Q: What surface of the target does the binder cover?

A: The binder, an antibody Fv, covers strands and loops on the DEP domain of Caenorhabditis elegans LET-99, where lysines and arginines lie among hydrophobic residues. All structures and outcomes here are computed, not measured, with each effect drawn from a comparison of predicted interfaces.

Q: The target sequence is: FRSNLSLKTNRRGLATAENSFSGKEAVDFLMIEMPRIIPNNVPERDKMQKFLEFMMDMNVISEAFPKKVKQRRPFSESRIYLFMK

The starting antibody, our first template, is: VH: EVQLVESGGGLVQPGGSLRLSCAASGFTSSNSIYNWVRQAPGKGLEWVGEIKSLDGKVTTHYAESVKGRFTISRDDSKNSLYLQMNSLKTEDTAVYYCARLPVITPETVFSDNNKFPWGQGTTVTVSS VL: DIVMTQTPLSLSVTPGQPASISCKSSQSLEDDDGENLLNWVLQKPGQSPQRLIYEADERDSGVPDRFSGSGSGTDFTLKISRVEAEDVGVYYCMQSYKGITFGQGTKLEIK

In silico complex, binder last:
């Protein structure tokens, strides 16, 4: 997943995030790759979103532009993410 | 910490040219977005233009009031930003600031590094 | 082009009293993620501008909690709960949704 997803520099307002990806790009990637990894699996966007939510819970990915006044937000295809170490 | 220092201001006659510099330090990324902002004496802040260098692509955008007369460029070897001002007019008289947009990485996303640094400004006076 | 309109343009406040500045944009500053890309900038006398608030309500590091931002869409407000002498300067709203555009500024003075 990490090594095959195309990363770029993304901007929101007055900030940029290097080596980042959109939630939509991540879901689109998983929709293509999961059937190849798990034969006879019919991928659904909501299940791919839940998998990415789990990756956030495990601190594998994180929002690039978090909202400090709120607790961590759930995964969204409209947001930008970073791979964490 | 990112630091920006403008220089190159001075007195110039209408129709003349001047090049401002912005020396930048305190960062390691080649990705950057810089803005020039000016302030005429006794007036508010006015955006002048931006240079965006992201993933090897460089683009510039300018306020309509300076388009065709001003050019923003950069020299990565010197970590420097330039504003070339040609065909200067008296209404270009202002203090000129450079500003750099913050760059977010996994190491900085939860730290207090989301600053928007501005330089101290350099004064341009266009007068006969 | 997005036009930013501030009111009032000048404000004189007794120390310890609240102050409020309004900013209206000619179009919504809300991005696809529901974040409002509106900033507040203070320029103290003789100093460079400094950002106080980003994304409508996020305080920058080191900004006292007596400063608060609110609003969404086209209507935004900066509030200072108890004005202090060090708060004197010109306050600008600044949109960062499409390029950068400043409001006219609001000069805050101590009465």
């Amino acid at each position: 997943f990490r090594s095959n997803l195309s990363l770029k520099t993304n901007r929101r307002g007055l900030a940029t995030a290097e080596n980042s990806f959109s939630g939509k790009e991540a879901v689109d990637f998983l929709m293509i790759e999961m059937p190849r990894i798990i034969p006879n699996n019919v991928p659904e966007r909501d299940k791919m979103q839940k998998f990415l939510e789990f990756m956030m819970d495990m601190n594998v990915i994180s929002e690039a532009f978090p909202k400090k006044v709120k607790q961590r937000r759930p995964f969204s295809e409209s947001r930008i993410y970073l791979f964490m170490k | 910490e990112v630091q920006l220092v403008e220089s190159g201001g001075g007195l110039v006659q209408p129709g003349g040219s001047l090049r401002l510099s912005c020396a930048a330090s305190g960062f390691t990324s080649s990705n950057s977005i810089y803005n020039w902002v000016r302030q005429a004496p006794g007036k508010g802040l006015e955006w002048v233009g931006e240079i965006k260098s992201l993933d090897g692509k460089v683009t510039t955008h300018y306020a309509e009031s300076v388009k065709g007369r001003f050019t923003i460029s950069r020299d990565d070897s010197k970590n420097s930003l330039y504003l070339q001002m040609n065909s200067l007019k008296t209404e270009d008289t202002a203090v000129y600031y450079c500003a750099r947009l913050p760059v977010i990485t996994p190491e900085t996303v939860f730290s207090d590094n989301n600053k928007f640094p501005w330089g101290q400004g350099t004064t341009v006076t266009v007068s006969s | 082009d997005i036009v930013m309109t501030q009111t009032p343009l000048s404000l004189s406040v007794t120390p310890g009293q609240p102050a409020s500045i309004s900013c209206k944009s000619s179009q919504s500053l809300e991005d696809d993620d529901g974040e409002n890309l509106l900033n507040w900038v203070l320029q103290k006398p003789g100093q460079s501008p400094q950002r106080l608030i980003y994304e409508a309500d996020e305080r920058d590091s080191g900004v006292p909690d007596r400063f608060s931002g609110s609003g969404s869409g086209t209507d935004f407000t900066l509030k200072i709960s108890r004005v202090e002498a060090e708060d004197v300067g010109v306050y600008y709203c600044m949109q960062s949704y499409k390029g950068i555009t400043f409001g006219q500024g609001t000069k805050l003075e101590i009465k």

How are residues named?

A: H: and L: mark the heavy and light chains, and target residues have no prefix. Numbering is sequential along each chain.

Q: What does tyrosine in place of H:Leu101 do?

A: This CDR-H3 leucine rests against Leu14. The substitution is predicted to leave binding about the same, so the template stays. Tyrosine reaches Arg11 as well, but the salt bridge from H:Glu50 to Arg11 disappears, perhaps cancelling the gain.

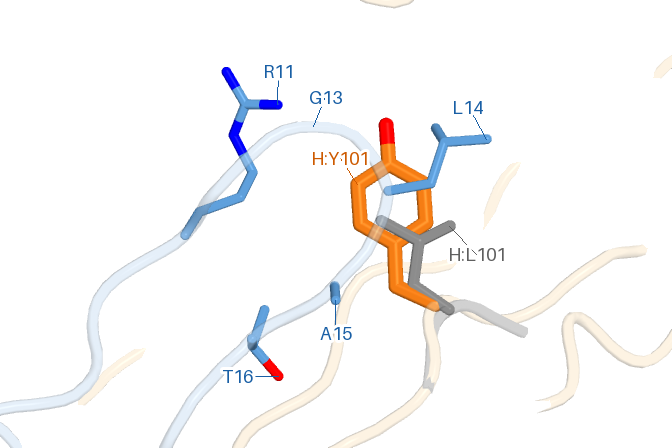
Tyrosine (orange) in place of H:Leu101 (gray), with target residues including Arg11 and Leu14 in blue. Here and below, any dashes link polar atoms that lie close in one sampled model; a bond that most other predictions lack is treated as absent in the text.

Q: And alanine in place of both H:Pro102 and H:Pro106?

A: Within CDR-H3, H:Pro102 touches Leu14 and Ala15 and hydrogen-bonds to Thr16 through its backbone, while H:Pro106 lies against Leu82 and Met84. The pair is predicted to stabilize the complex greatly, and this variant becomes the template. H:Ala102 adds a backbone hydrogen bond with Leu14, whereas H:Ala106 only grazes the target. Losing the rigid rings may let the loop settle along the target strand, though neither substitution can be credited alone.

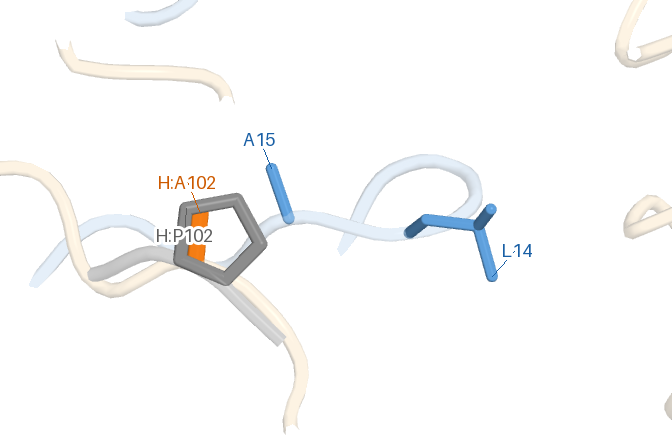
Alanine in place of H:Pro102, beside Leu14 and Ala15.

Q: What about glutamine in place of L:Glu35?

A: This CDR-L1 glutamate touches Arg12 and forms salt bridges with Lys67 and Arg73. Predicted binding hardly moves, and the template is kept. Glutamine hydrogen-bonds to Lys67, which may make up for the lost charge.

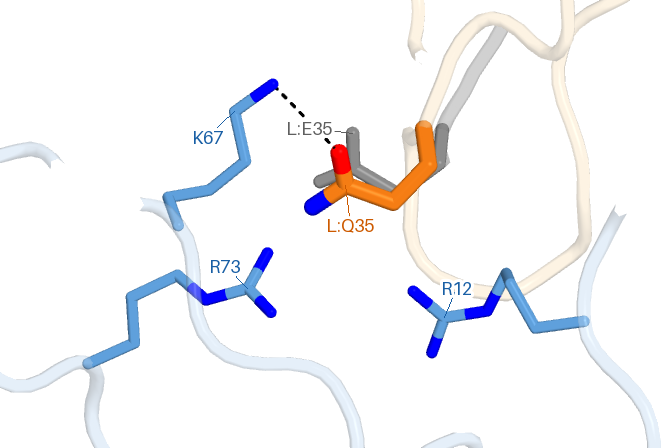
Glutamine in place of L:Glu35, near Arg12, Lys67 and Arg73.

Q: How does glycine in place of H:Leu101 fare?

A: The leucine now contacts both Arg11 and Leu14. Glycine is predicted to boost binding and joins the template. It only brushes Leu14, and H:Ala102 loses its bond to that residue, but H:Asn31 gains a backbone hydrogen bond to Thr16 and CDR-H2 makes new contacts. Less bulk or a freer backbone may help the neighboring loops approach.

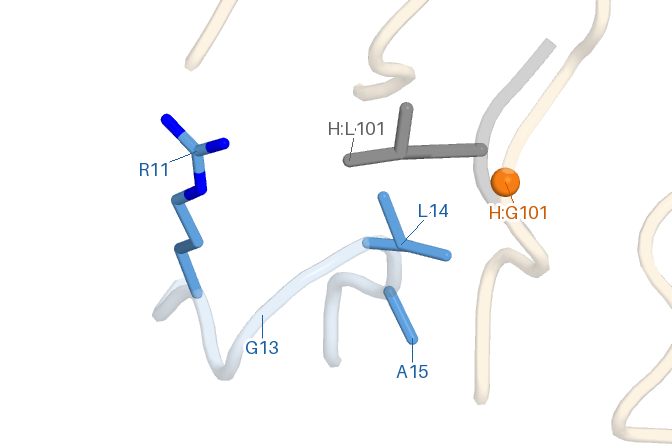
Glycine in place of H:Leu101, near Arg11 and Leu14.

Q: And leucine in place of L:Tyr54?

A: This framework tyrosine just reaches Lys68. The complex is predicted to be about as stable, so tyrosine stays. Leucine skims Lys67 instead, apparently trading one marginal contact for another.

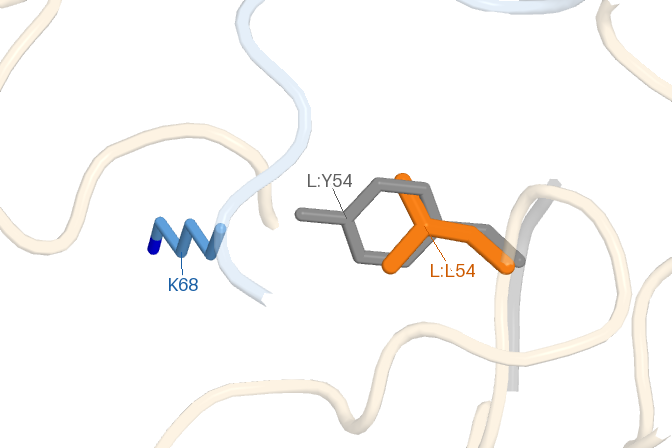
Leucine in place of L:Tyr54, beside Lys68.

Q: What of glutamate in place of H:Lys52, with tyrosine in place of H:Phe116?

A: The CDR-H2 lysine sits against the similarly charged Arg11, and the CDR-H3 phenylalanine against Leu14. No real change in binding is predicted, and the template stands. Glutamate forms a salt bridge with Arg11, and tyrosine still meets Leu14. The contacts do not explain why the better charge match brings nothing.

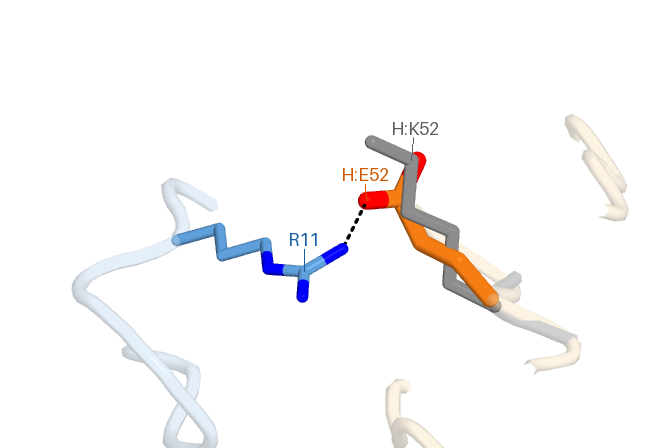
Glutamate in place of H:Lys52, beside Arg11.

Q: What happens with phenylalanine in place of L:Ser96?

A: This CDR-L3 serine touches Leu14. Phenylalanine is predicted to destabilize the complex and is dropped. The ring covers Gly13 and Leu14, but Arg12 loses its salt bridge with L:Asp33 and its contact with L:Leu37. The added bulk may displace CDR-L1.

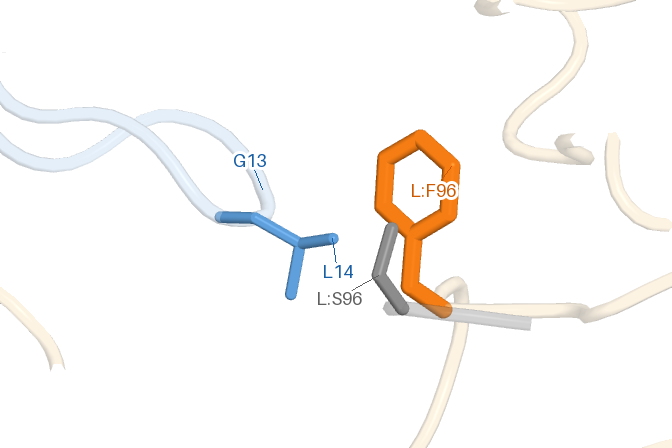
Phenylalanine in place of L:Ser96, beside Gly13 and Leu14.

Q: And alanine in place of H:Ser29, with valine in place of H:Lys52?

A: The CDR-H1 serine hydrogen-bonds to Glu18, and the lysine adjoins Arg11. Predicted binding holds level, leaving the template as it is. Both new side chains scarcely reach those partners. Relief of repulsion could offset the lost bond, or both could matter little.

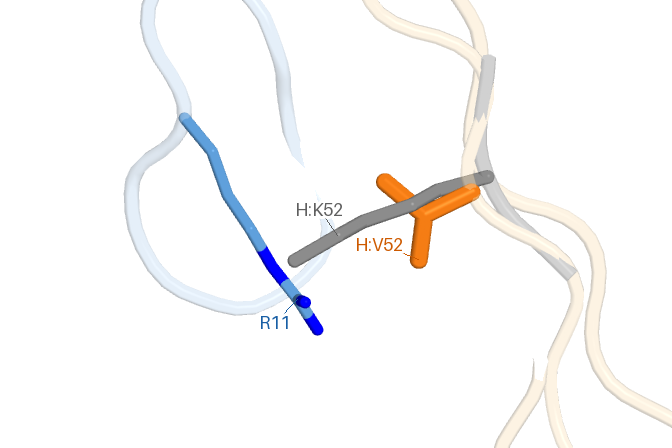
Valine in place of H:Lys52, beside Arg11.

Q: How about leucine in place of H:Asn31, with glutamine in place of L:Glu58?

A: The CDR-H1 asparagine hydrogen-bonds to Thr9, Glu18 and, through its backbone, Thr16. The CDR-L2 glutamate forms a salt bridge with Lys67 and bonds to the Lys68 backbone. Together the substitutions are predicted to diminish binding, and neither is kept. Leucine makes none of the asparagine's bonds, while glutamine retains the Lys68 bond without the salt bridge. Either loss could be responsible.

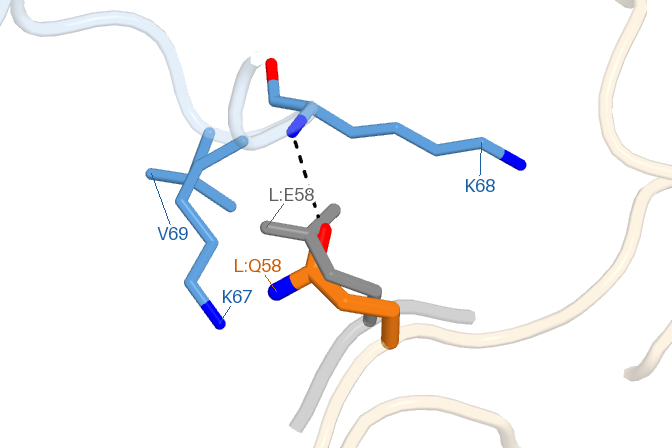
Glutamine in place of L:Glu58, near Lys67, Lys68 and Val69.

Q: What does asparagine in place of both H:Ser53 and H:Phe110 do?

A: The CDR-H2 serine has no lasting target contact, while the CDR-H3 phenylalanine lies on Ser62 and Met84. This variant is predicted to stabilize the complex slightly and becomes the template. H:Asn53 also lacks a regular partner and H:Asn110 merely grazes Met84, so the contacts leave the small gain unexplained.

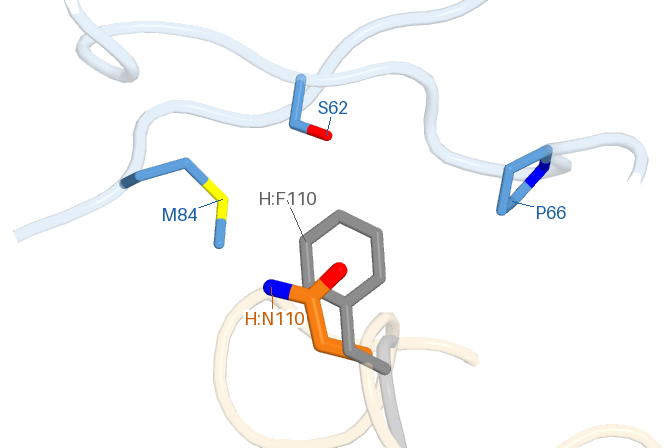
Asparagine in place of H:Phe110, near Ser62, Pro66 and Met84.

Q: And glutamine in place of H:Ser32?

A: This CDR-H1 serine lightly touches Thr16. The prediction is essentially unchanged, so serine remains. Glutamine's contact is just as faint, suggesting that its extra length finds no partner.

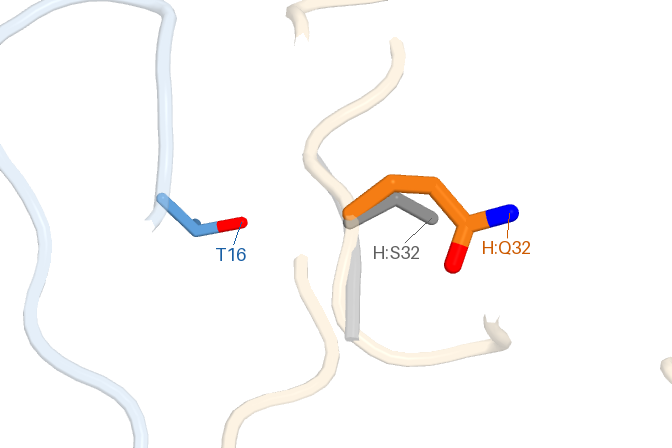
Glutamine in place of H:Ser32, beside Thr16.

Q: What about glutamine in place of H:Asn35, with tyrosine in place of L:Asp33?

A: The CDR-H1 asparagine brushes Leu14. The CDR-L1 aspartate forms a salt bridge with Arg12 and touches Ser78 and Arg79. Binding is predicted to be similar, and the template carries on. Glutamine makes little contact, while tyrosine lies against Arg12, Phe65, Arg79 and Ile80 and hydrogen-bonds to Glu63. That broader contact may only repay the lost salt bridge.

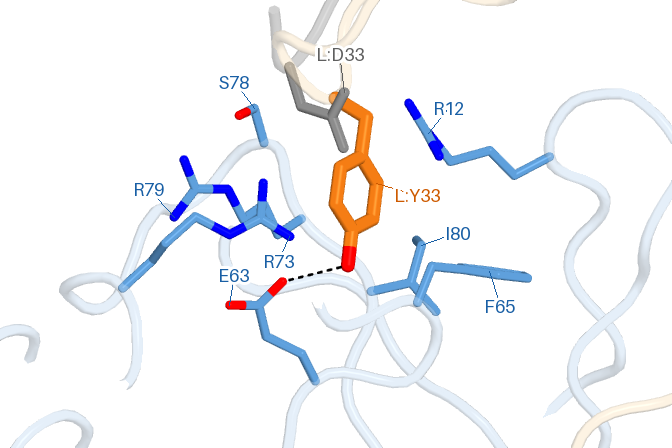
Tyrosine in place of L:Asp33, among Arg12, Glu63, Phe65 and Arg79.

Q: And leucine in place of H:Gly101, with proline in place of H:Ala102?

A: The glycine skims Leu14, and the alanine pairs its backbone with that of Thr16. This return to the starting residues is predicted to diminish binding sharply, so it is set aside. Leucine meets Leu14, and proline meets Ala15 while keeping the pairing, but H:Asn31 loses its bond to Thr16. A bulkier, stiffer segment probably compromises the surrounding fit.

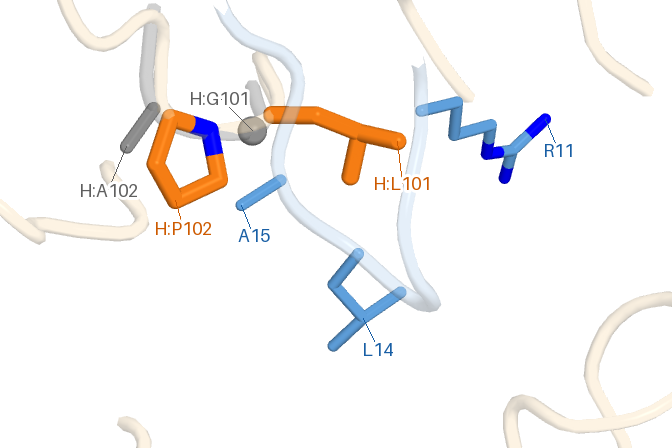
Leucine in place of H:Gly101 and proline in place of H:Ala102, near Arg11, Leu14 and Ala15.

Q: What of asparagine in place of H:Gly101, with serine in place of H:Ala102?

A: Again, the old residues skim Leu14 and pair with Thr16. The variant is predicted to destabilize the complex, and the template stays. Asparagine touches Ala15 and hydrogen-bonds to Thr16, but serine lacks the backbone pairing. The new bond may be a poor replacement for it.

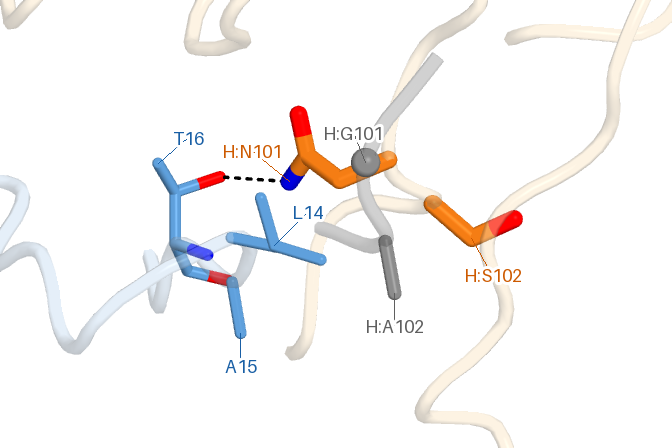
Asparagine in place of H:Gly101 and serine in place of H:Ala102, near Leu14, Ala15 and Thr16.

Q: How does glutamine in place of H:Asn31 fare, with aspartate in place of H:Lys52?

A: The asparagine bonds to Thr9, Thr16 and Glu18, and the lysine lies against Arg11. Predicted stability is much the same, so neither is adopted. Glutamine preserves those bonds, and aspartate forms a salt bridge with Arg11. The charge at this CDR-H2 position seems to count for little.

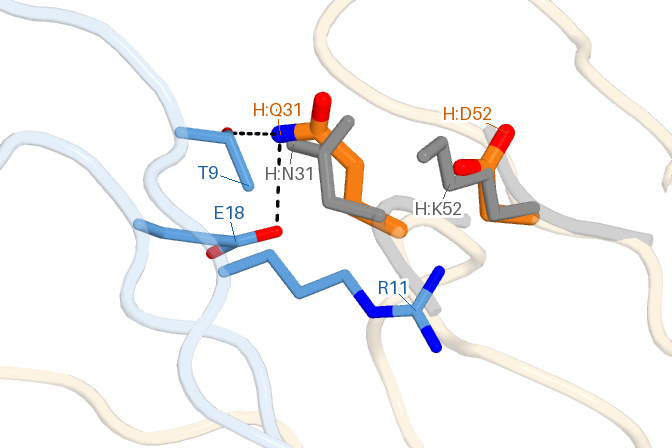
Glutamine in place of H:Asn31 and aspartate in place of H:Lys52, near Thr9, Arg11 and Glu18.

Q: Which design comes out best overall?

A: The template carrying H:Asn53, H:Gly101, H:Ala102, H:Ala106 and H:Asn110, with the light chain unchanged. Its interface is modelled with confidence, and it is predicted to bind far better than the start. Its sequence is: VH: EVQLVESGGGLVQPGGSLRLSCAASGFTSSNSIYNWVRQAPGKGLEWVGEIKNLDGKVTTHYAESVKGRFTISRDDSKNSLYLQMNSLKTEDTAVYYCARGAVITAETVNSDNNKFPWGQGTTVTVSS VL: DIVMTQTPLSLSVTPGQPASISCKSSQSLEDDDGENLLNWVLQKPGQSPQRLIYEADERDSGVPDRFSGSGSGTDFTLKISRVEAEDVGVYYCMQSYKGITFGQGTKLEIK

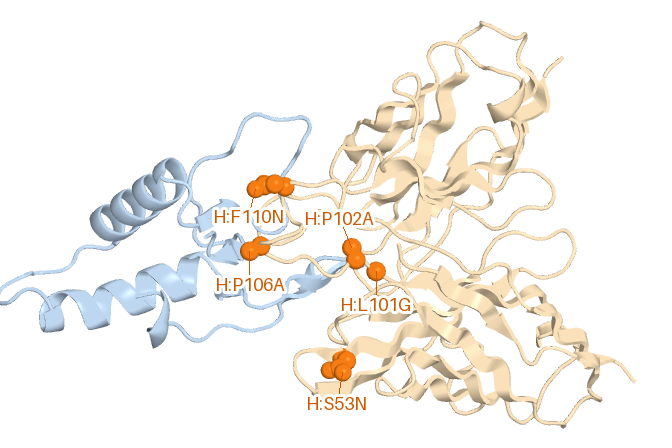
The final complex, with the target pale blue, the binder pale orange and side chains that differ from the start as orange spheres.

Q: So what does this target want from a binder?

A: The predictions chiefly favor small residues, H:Gly101 and H:Ala102, in a CDR-H3 whose backbone pairs with Thr16 and Glu18. Hydrophobic H:Ile104 and H:Val109 cover the patch around Phe65 and Leu82, though no variant tests them. The models also appear to favor an amide at H:Asn31, facing Thr9 and Glu18, and they place light-chain carboxylates against Arg12 and Lys67, some of them replaceable.

They disfavor leucine with proline, or asparagine with serine, at H:101 and H:102, a bulky ring at L:96, and losing the H:Asn31 bonds and the L:Glu58 charge together. An added salt bridge to Arg11 brings no evident benefit, and the fit of the loops seems to matter more than extra side-chain contact.